Scientist: Let's start with Arg133, a positive charge on a target helix with Leu84, Val130 and Leu137 close by. What should a binder put against it? The target is the cyclic nucleotide-binding domain-containing protein from Bartonella.

Target sequence: MAITDDIALLKKFDFFSKMTTEQLRLLIFGAERKEFAAGEIIFKEGDPAESAYVVLSGTVNLYRQNHPDQPIDIVNKNALLNELALITEVSRPFTAIVQTHSTALKIDRSVFLRLINEFPEITQNIYDYVSERIRELASNINHLQDVQQD

The binder is a 92-residue minibinder.

Starting design: SKEEKEELAKVKIKFLVEQDKLLGVYLANQIDPEFAKKVEKAFDKLLELVEKNDLKEIKDILENEIKSFDFSKISSSKKYSFSDFGIKIPKD

Colleague: Its Asp20 forms a salt bridge with Arg133, while Leu23 packs beside it. Both sit on the binder's first helix, which carries much of the interface. Bear in mind that the structures and the outcomes here are all computed by a prediction model, and no experiment has tested them.

Scientist: The first variant is A9I + S76E. Ala9, on the first helix, just grazes the target's Leu144, and Ser76, on the fourth, has no steady contact. What happens?

Colleague: Predicted binding is improved, so this variant becomes the incumbent. Ile9 now rests against the target's Gln148, probably because a larger apolar side chain covers more surface. Glu76 still touches nothing steadily, so its share is unclear.

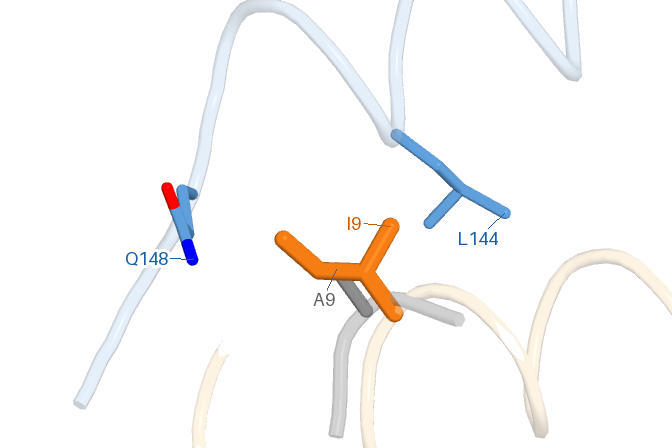
A9I in close-up, with the old side chain in gray, the new one in orange and the target's Leu144 and Gln148 in blue. The close-ups each come from a single predicted structure, whose polar contacts are dashed; the text counts only contacts that most of the models share.

Scientist: Next, K12M + L16M, both on the first helix. Lys12 hydrogen-bonds to the backbone of the target's Ile72 and also packs on Ile72 and Leu144. Leu16 packs on Asn140 and Leu144.

Colleague: The modelled interaction gets weaker, and the incumbent stays. Met12 keeps only Leu144, while Met16 holds its neighbours and adds Ile141. Methionine can't replace lysine's hydrogen bond, which may be part of the cost, though the two mutations aren't separated.

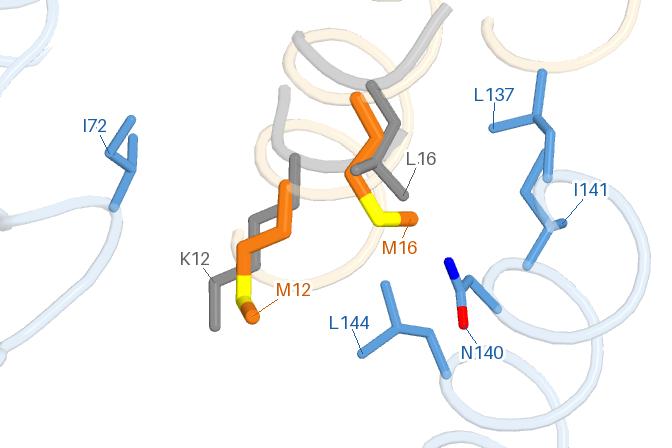
K12M and L16M beside the target's Ile72, Leu137, Asn140, Ile141 and Leu144.

Scientist: Then E7K + K78I + Y80M + F82I. Glu7 packs on the target's His67, and Lys78 grazes Thr123 and Tyr127. In the loop after the fourth helix, Tyr80 lies on Pro120 and Glu121, and Phe82 on Leu113 and Ile116.

Colleague: Predicted binding is sharply reduced. The model no longer places this variant on the target with any confidence, so there are no new contacts to interpret. Losing two aromatic rings from the loop may matter, but four mutations arrive together and none can be singled out.

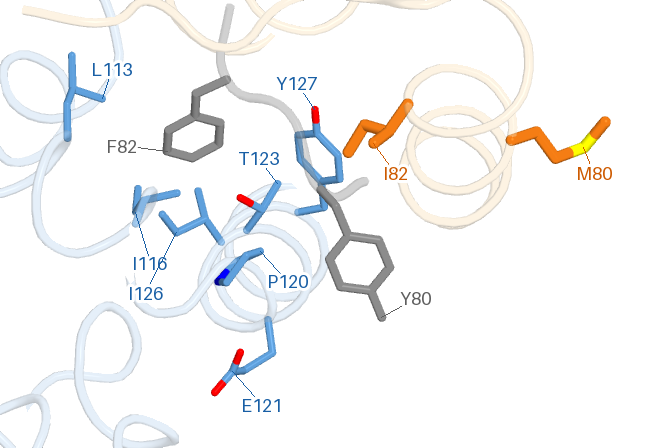
Y80M and F82I, with the variant laid onto the earlier design's pose, near the target's Leu113, Ile116, Pro120, Glu121, Thr123, Ile126 and Tyr127.

Scientist: Back to the first helix: L8M + F15H + L16H + D20E. Leu8 packs on the target's Ile72, Phe15 on Pro93 and Phe94, and Leu16 on Asn140 and Leu144. Asp20 holds Arg133 and touches Leu137.

Colleague: This one is reduced too, and the incumbent stands. Yet most contacts survive: Glu20 keeps the salt bridge, His16 keeps both neighbours, and Met8 and His15 each gain one. One possible reason is that histidine is more polar than the leucine and phenylalanine it replaces on an apolar surface.

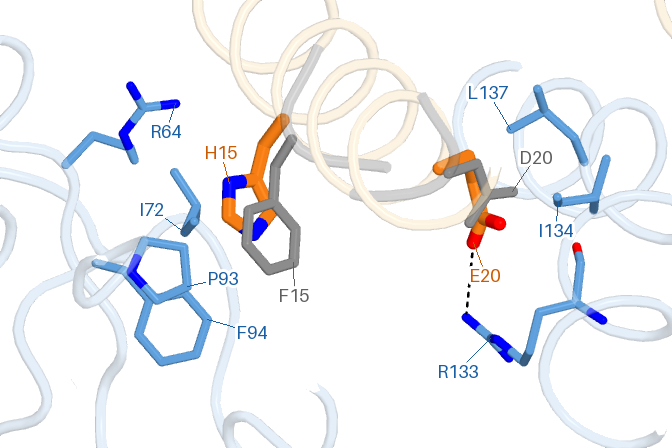
F15H and D20E beside the target's Arg64, Ile72, Pro93, Phe94, Arg133, Ile134 and Leu137.

Scientist: What about the third helix, with L55R + K59N? Leu55 only grazes the target's Gln145, and Lys59 has no steady partner.

Colleague: The modelled interaction gets stronger, and this is the new incumbent. Arg55 hydrogen-bonds to Gln145 and forms a salt bridge with the target's Asp146. A positive charge facing a negative one is the likely gain. Asn59 makes only slight contact with Asn142, so its part is uncertain.

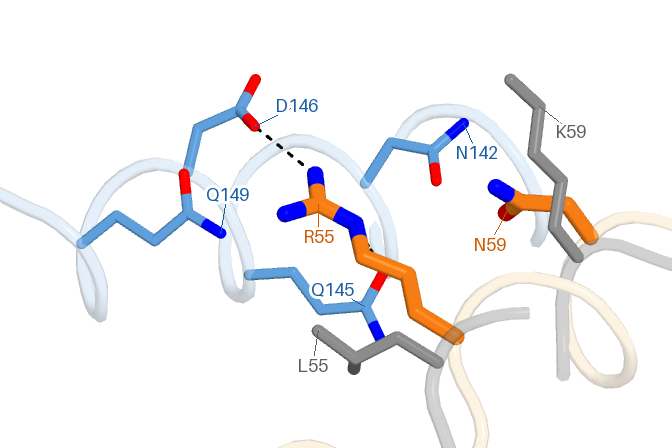
L55R and K59N near the target's Asn142, Gln145, Asp146 and Gln149.

Scientist: Now L16N + F71W. Leu16 lightly touches the target's Leu137, Asn140 and Leu144, and Phe71, on the fourth helix, packs on Ser131 and Ile134.

Colleague: Predicted binding falls by a large margin, so the incumbent is kept. Asn16 retains only a light touch on Leu144, and Trp71 keeps Ile134 but leaves Ser131. A polar side chain among apolar neighbours is a plausible problem at 16, but the tryptophan could be equally to blame.

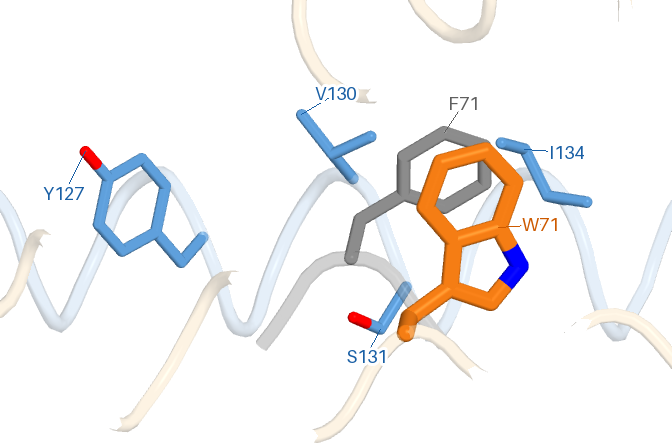
F71W beside the target's Tyr127, Val130, Ser131 and Ile134.

Scientist: And L23M + I31F? Leu23 packs on the target's Leu84, Val130 and Arg133, while Ile31, further along the first helix, has no steady contact.

Colleague: Predicted binding is essentially unchanged, so nothing is carried forward. Met23 keeps all three neighbours and adds Glu83 and Tyr129, and Phe31 still finds no partner. Methionine is also apolar and similar in size, which would fit the flat result.

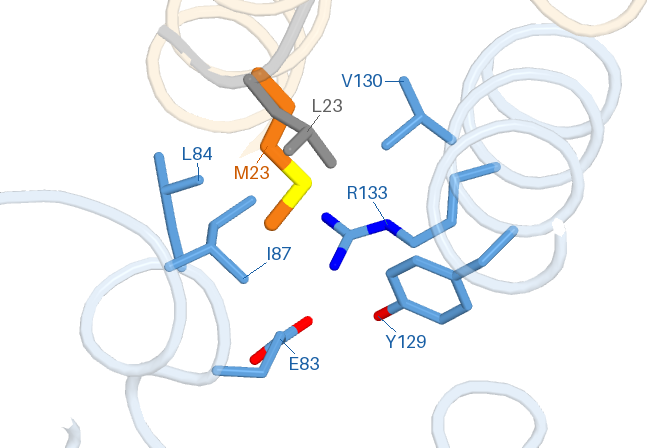
L23M with the target's Glu83, Leu84, Ile87, Tyr129, Val130 and Arg133.

Scientist: Next is E7L + F15R. Glu7 packs on the target's His67, and Phe15 on Pro93 and Phe94.

Colleague: Weaker, by the model's account, and the incumbent remains. Leu7 still packs on His67, but Arg15 leaves Pro93 and only skims Phe94. Arginine has no aromatic ring to lay against that patch, a likely cost, although E7L isn't tested alone.

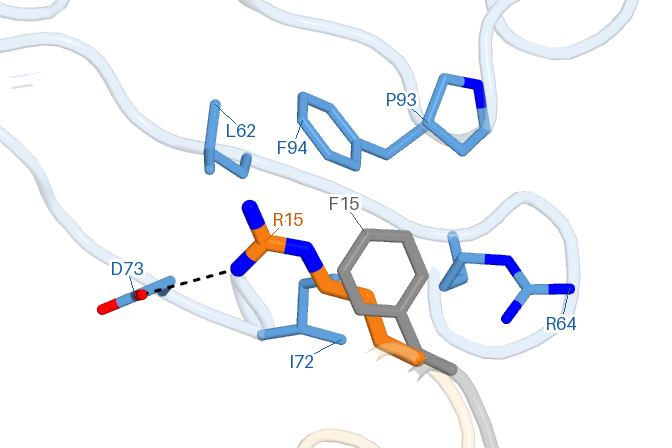
F15R near the target's Leu62, Arg64, Ile72, Asp73, Pro93 and Phe94.

Scientist: L8I + V17Y looks modest on paper. Leu8 packs on the target's Ile72, and Val17 brushes Ile141.

Colleague: The predicted loss is large, and the incumbent holds. Ile8 keeps Ile72 and even adds Gln70, whereas Tyr17 has no steady contact. Elsewhere, Val11 leaves His67 and Asp20 leaves Leu137. Tyrosine's bulk may disturb the fit, but the contacts don't fully explain so big a drop.

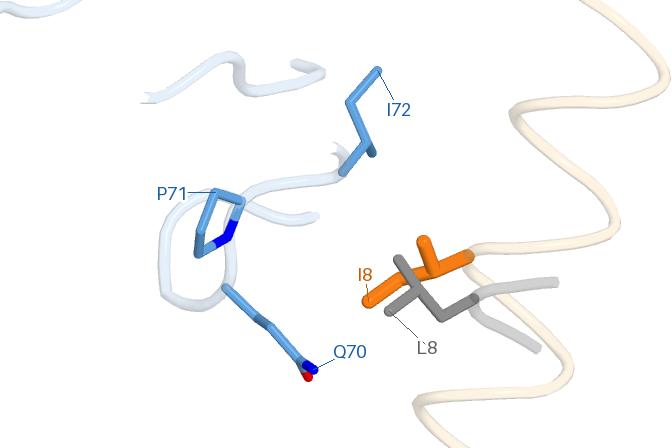
L8I beside the target's Gln70, Pro71 and Ile72.

Scientist: Then I13T + Y26P, again on the first helix. Ile13 packs on the target's Ile141, Leu144 and Gln145, and Tyr26 on Thr88.

Colleague: There is no real change in predicted binding, and the incumbent stays. Thr13 keeps only Ile141, and Pro26 touches nothing steadily. In exchange, the binder's tail gains contacts: Phe85's backbone hydrogen-bonds to Thr88, and Ile87 packs on the target's Ile87 and Thr88. Those gains may offset the smaller side chains' losses.

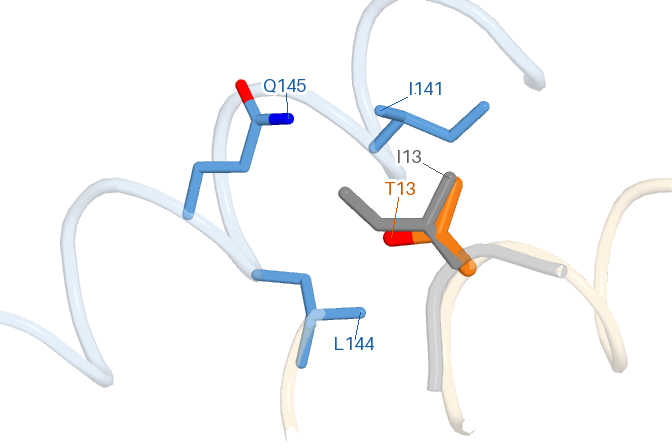
I13T with the target's Ile141, Leu144 and Gln145.

Scientist: Consider E6K + L8F + I13M + K88P. Glu6 packs on the target's Gln148, Leu8 on Ile72, and Ile13 on Ile141, Leu144 and Gln145. Lys88, in the tail, has no steady contact.

Colleague: Predicted binding is improved, and all four mutations move into the incumbent. Phe8 now reaches His67, Gln70, Pro71 and Ile72, so its larger aromatic side chain is a likely contributor. Lys6 stays on Gln148 and adds a hydrogen bond from its backbone. Met13 keeps Ile141 and Leu144, and Pro88 touches nothing steadily. The four aren't separated.

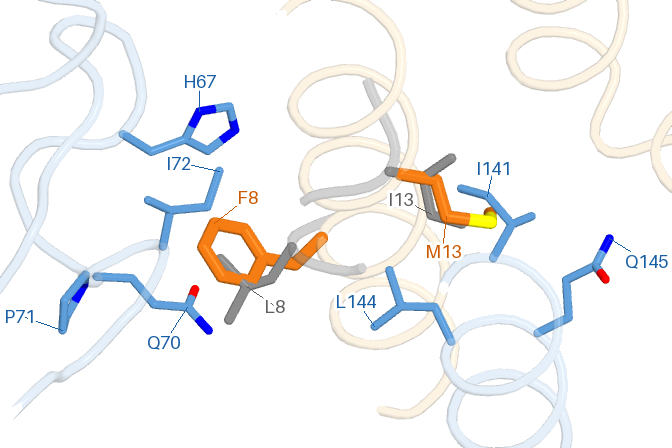
L8F and I13M beside the target's His67, Gln70, Pro71, Ile72, Ile141, Leu144 and Gln145.

Scientist: With that in place, L23Y + R55Q. Leu23 packs on the target's Leu84, Val130 and Arg133. Arg55 has its salt bridge with Asp146, packs on Gln145 and hydrogen-bonds to Asn142 and Gln149.

Colleague: About level with the incumbent, which therefore stays. Tyr23 keeps its neighbours and adds hydrogen bonds to Glu83 and Arg133. Gln55 retains only the one to Gln149, having no charge to offer Asp146. The gain at one site may balance the loss at the other.

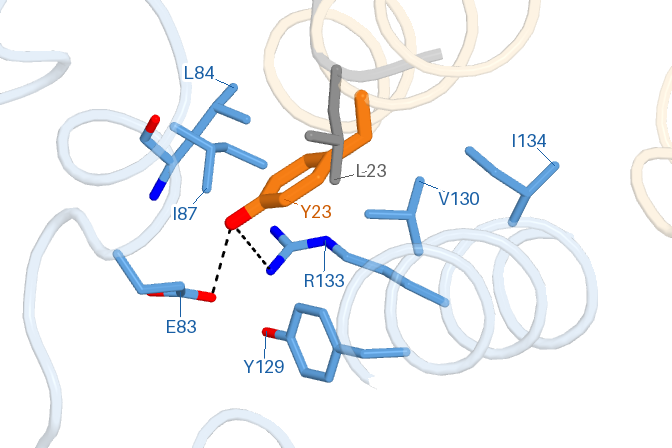
L23Y near the target's Glu83, Leu84, Ile87, Tyr129, Val130, Arg133 and Ile134.

Scientist: And if 55 goes back to leucine, in K10A + R55L? Lys10 barely meets the target's Gln148, and Arg55 has the partners just described.

Colleague: The modelled interaction gets weaker, so arginine remains. Leu55 packs on Gln145 but has no salt bridge or hydrogen bonds, since its side chain is neither charged nor polar. Ala10 meets Gln148 as lightly as lysine did, which makes position 55 the likelier cause, though not a proven one.

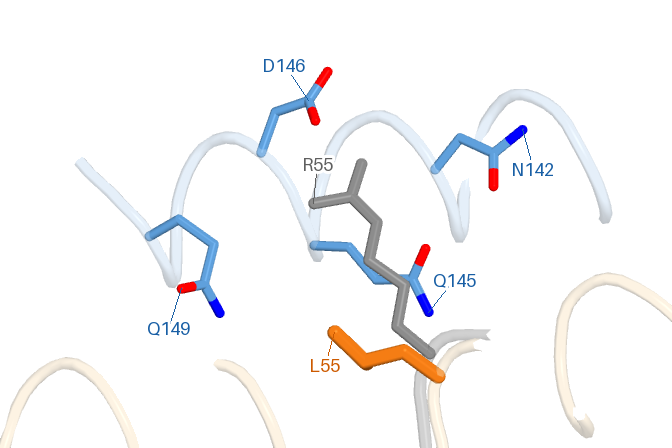
R55L with the target's Asn142, Gln145, Asp146 and Gln149.

Scientist: Back to Arg133, then, with D20T + Y26H. Asp20 has the salt bridge and also packs on Leu137. Tyr26 packs on the target's Thr88 and hydrogen-bonds to the backbone of Ile87.

Colleague: Predicted binding is unchanged, and the incumbent keeps its place. Thr20 gives up the salt bridge but packs on Ile134 and Leu137. His26 loses its hydrogen bond, keeps Thr88 and adds Leu84. New packing may compensate for the lost polar contacts.

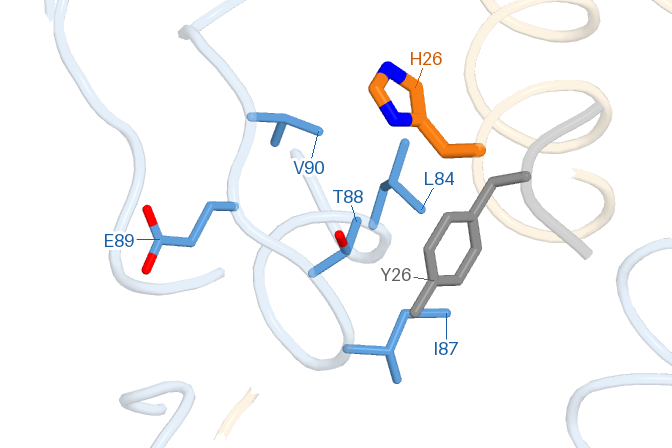
Y26H beside the target's Leu84, Ile87, Thr88, Glu89 and Val90.

Scientist: What about I66L + I74E? Ile66, on the third helix, grazes the target's Ile134 and Leu137. Ile74, on the fourth, packs on Tyr127.

Colleague: The modelled interaction gets stronger, and the pair is adopted. Leu66 now packs firmly on Ile134, while Glu74 has no steady contact. Better apolar packing at 66 is the likelier source, but the contacts can't settle what Glu74 does.

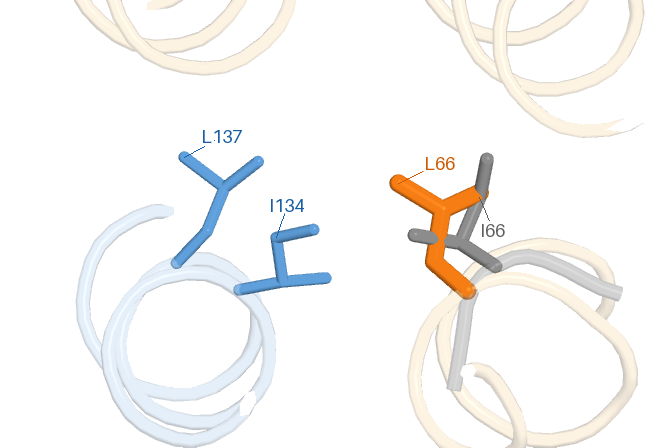
I66L with the target's Ile134 and Leu137.

Scientist: So where does that leave the design?

Colleague: That last variant is the best overall, and its predicted binding is far better than the starting design's. It carries A9I + S76E + L55R + K59N + E6K + L8F + I13M + K88P + I66L + I74E.

Final design: SKEEKKEFIKVKMKFLVEQDKLLGVYLANQIDPEFAKKVEKAFDKLLELVEKNDRKEINDILENELKSFDFSKESESKKYSFSDFGIPIPKD

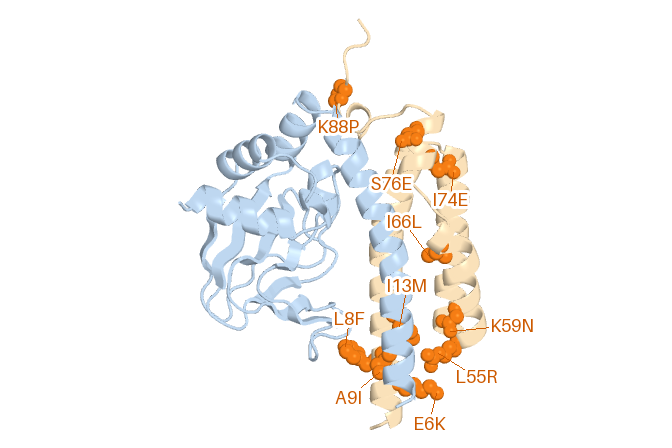
The whole final complex, with the target in pale blue, the binder in pale orange and the side chains that differ from the start as orange spheres.

Scientist: What does this target want from a binder?

Colleague: The predictions favor an apolar first helix. Position 8 suits phenylalanine, against His67, Gln70, Pro71 and Ile72; the variants with methionine or isoleucine there do worse, always alongside other mutations. Position 9 favors isoleucine, and 13 accepts isoleucine, methionine or even threonine. Phe15 and Leu16 look best left alone, since every variant that changes either one is weaker, though never in isolation. Position 23 takes leucine, methionine or tyrosine about equally.

Scientist: And the charges?

Colleague: Arginine at 55 is favored, facing Asp146. Glutamine roughly holds level in its one variant, while leucine goes with a loss. Asp20 pairs with Arg133, yet threonine does no visible harm there, so that salt bridge looks useful rather than essential. On the other helices, keep Phe71 against Ser131 and Ile134, and leucine at 66 on Ile134.

Scientist: What should I avoid?

Colleague: Polar replacements at 15 and 16, tyrosine at 17, and stripping the aromatics from 80 and 82 together. Each appears only in weaker variants, but always in company, so treat these as cautions rather than rules.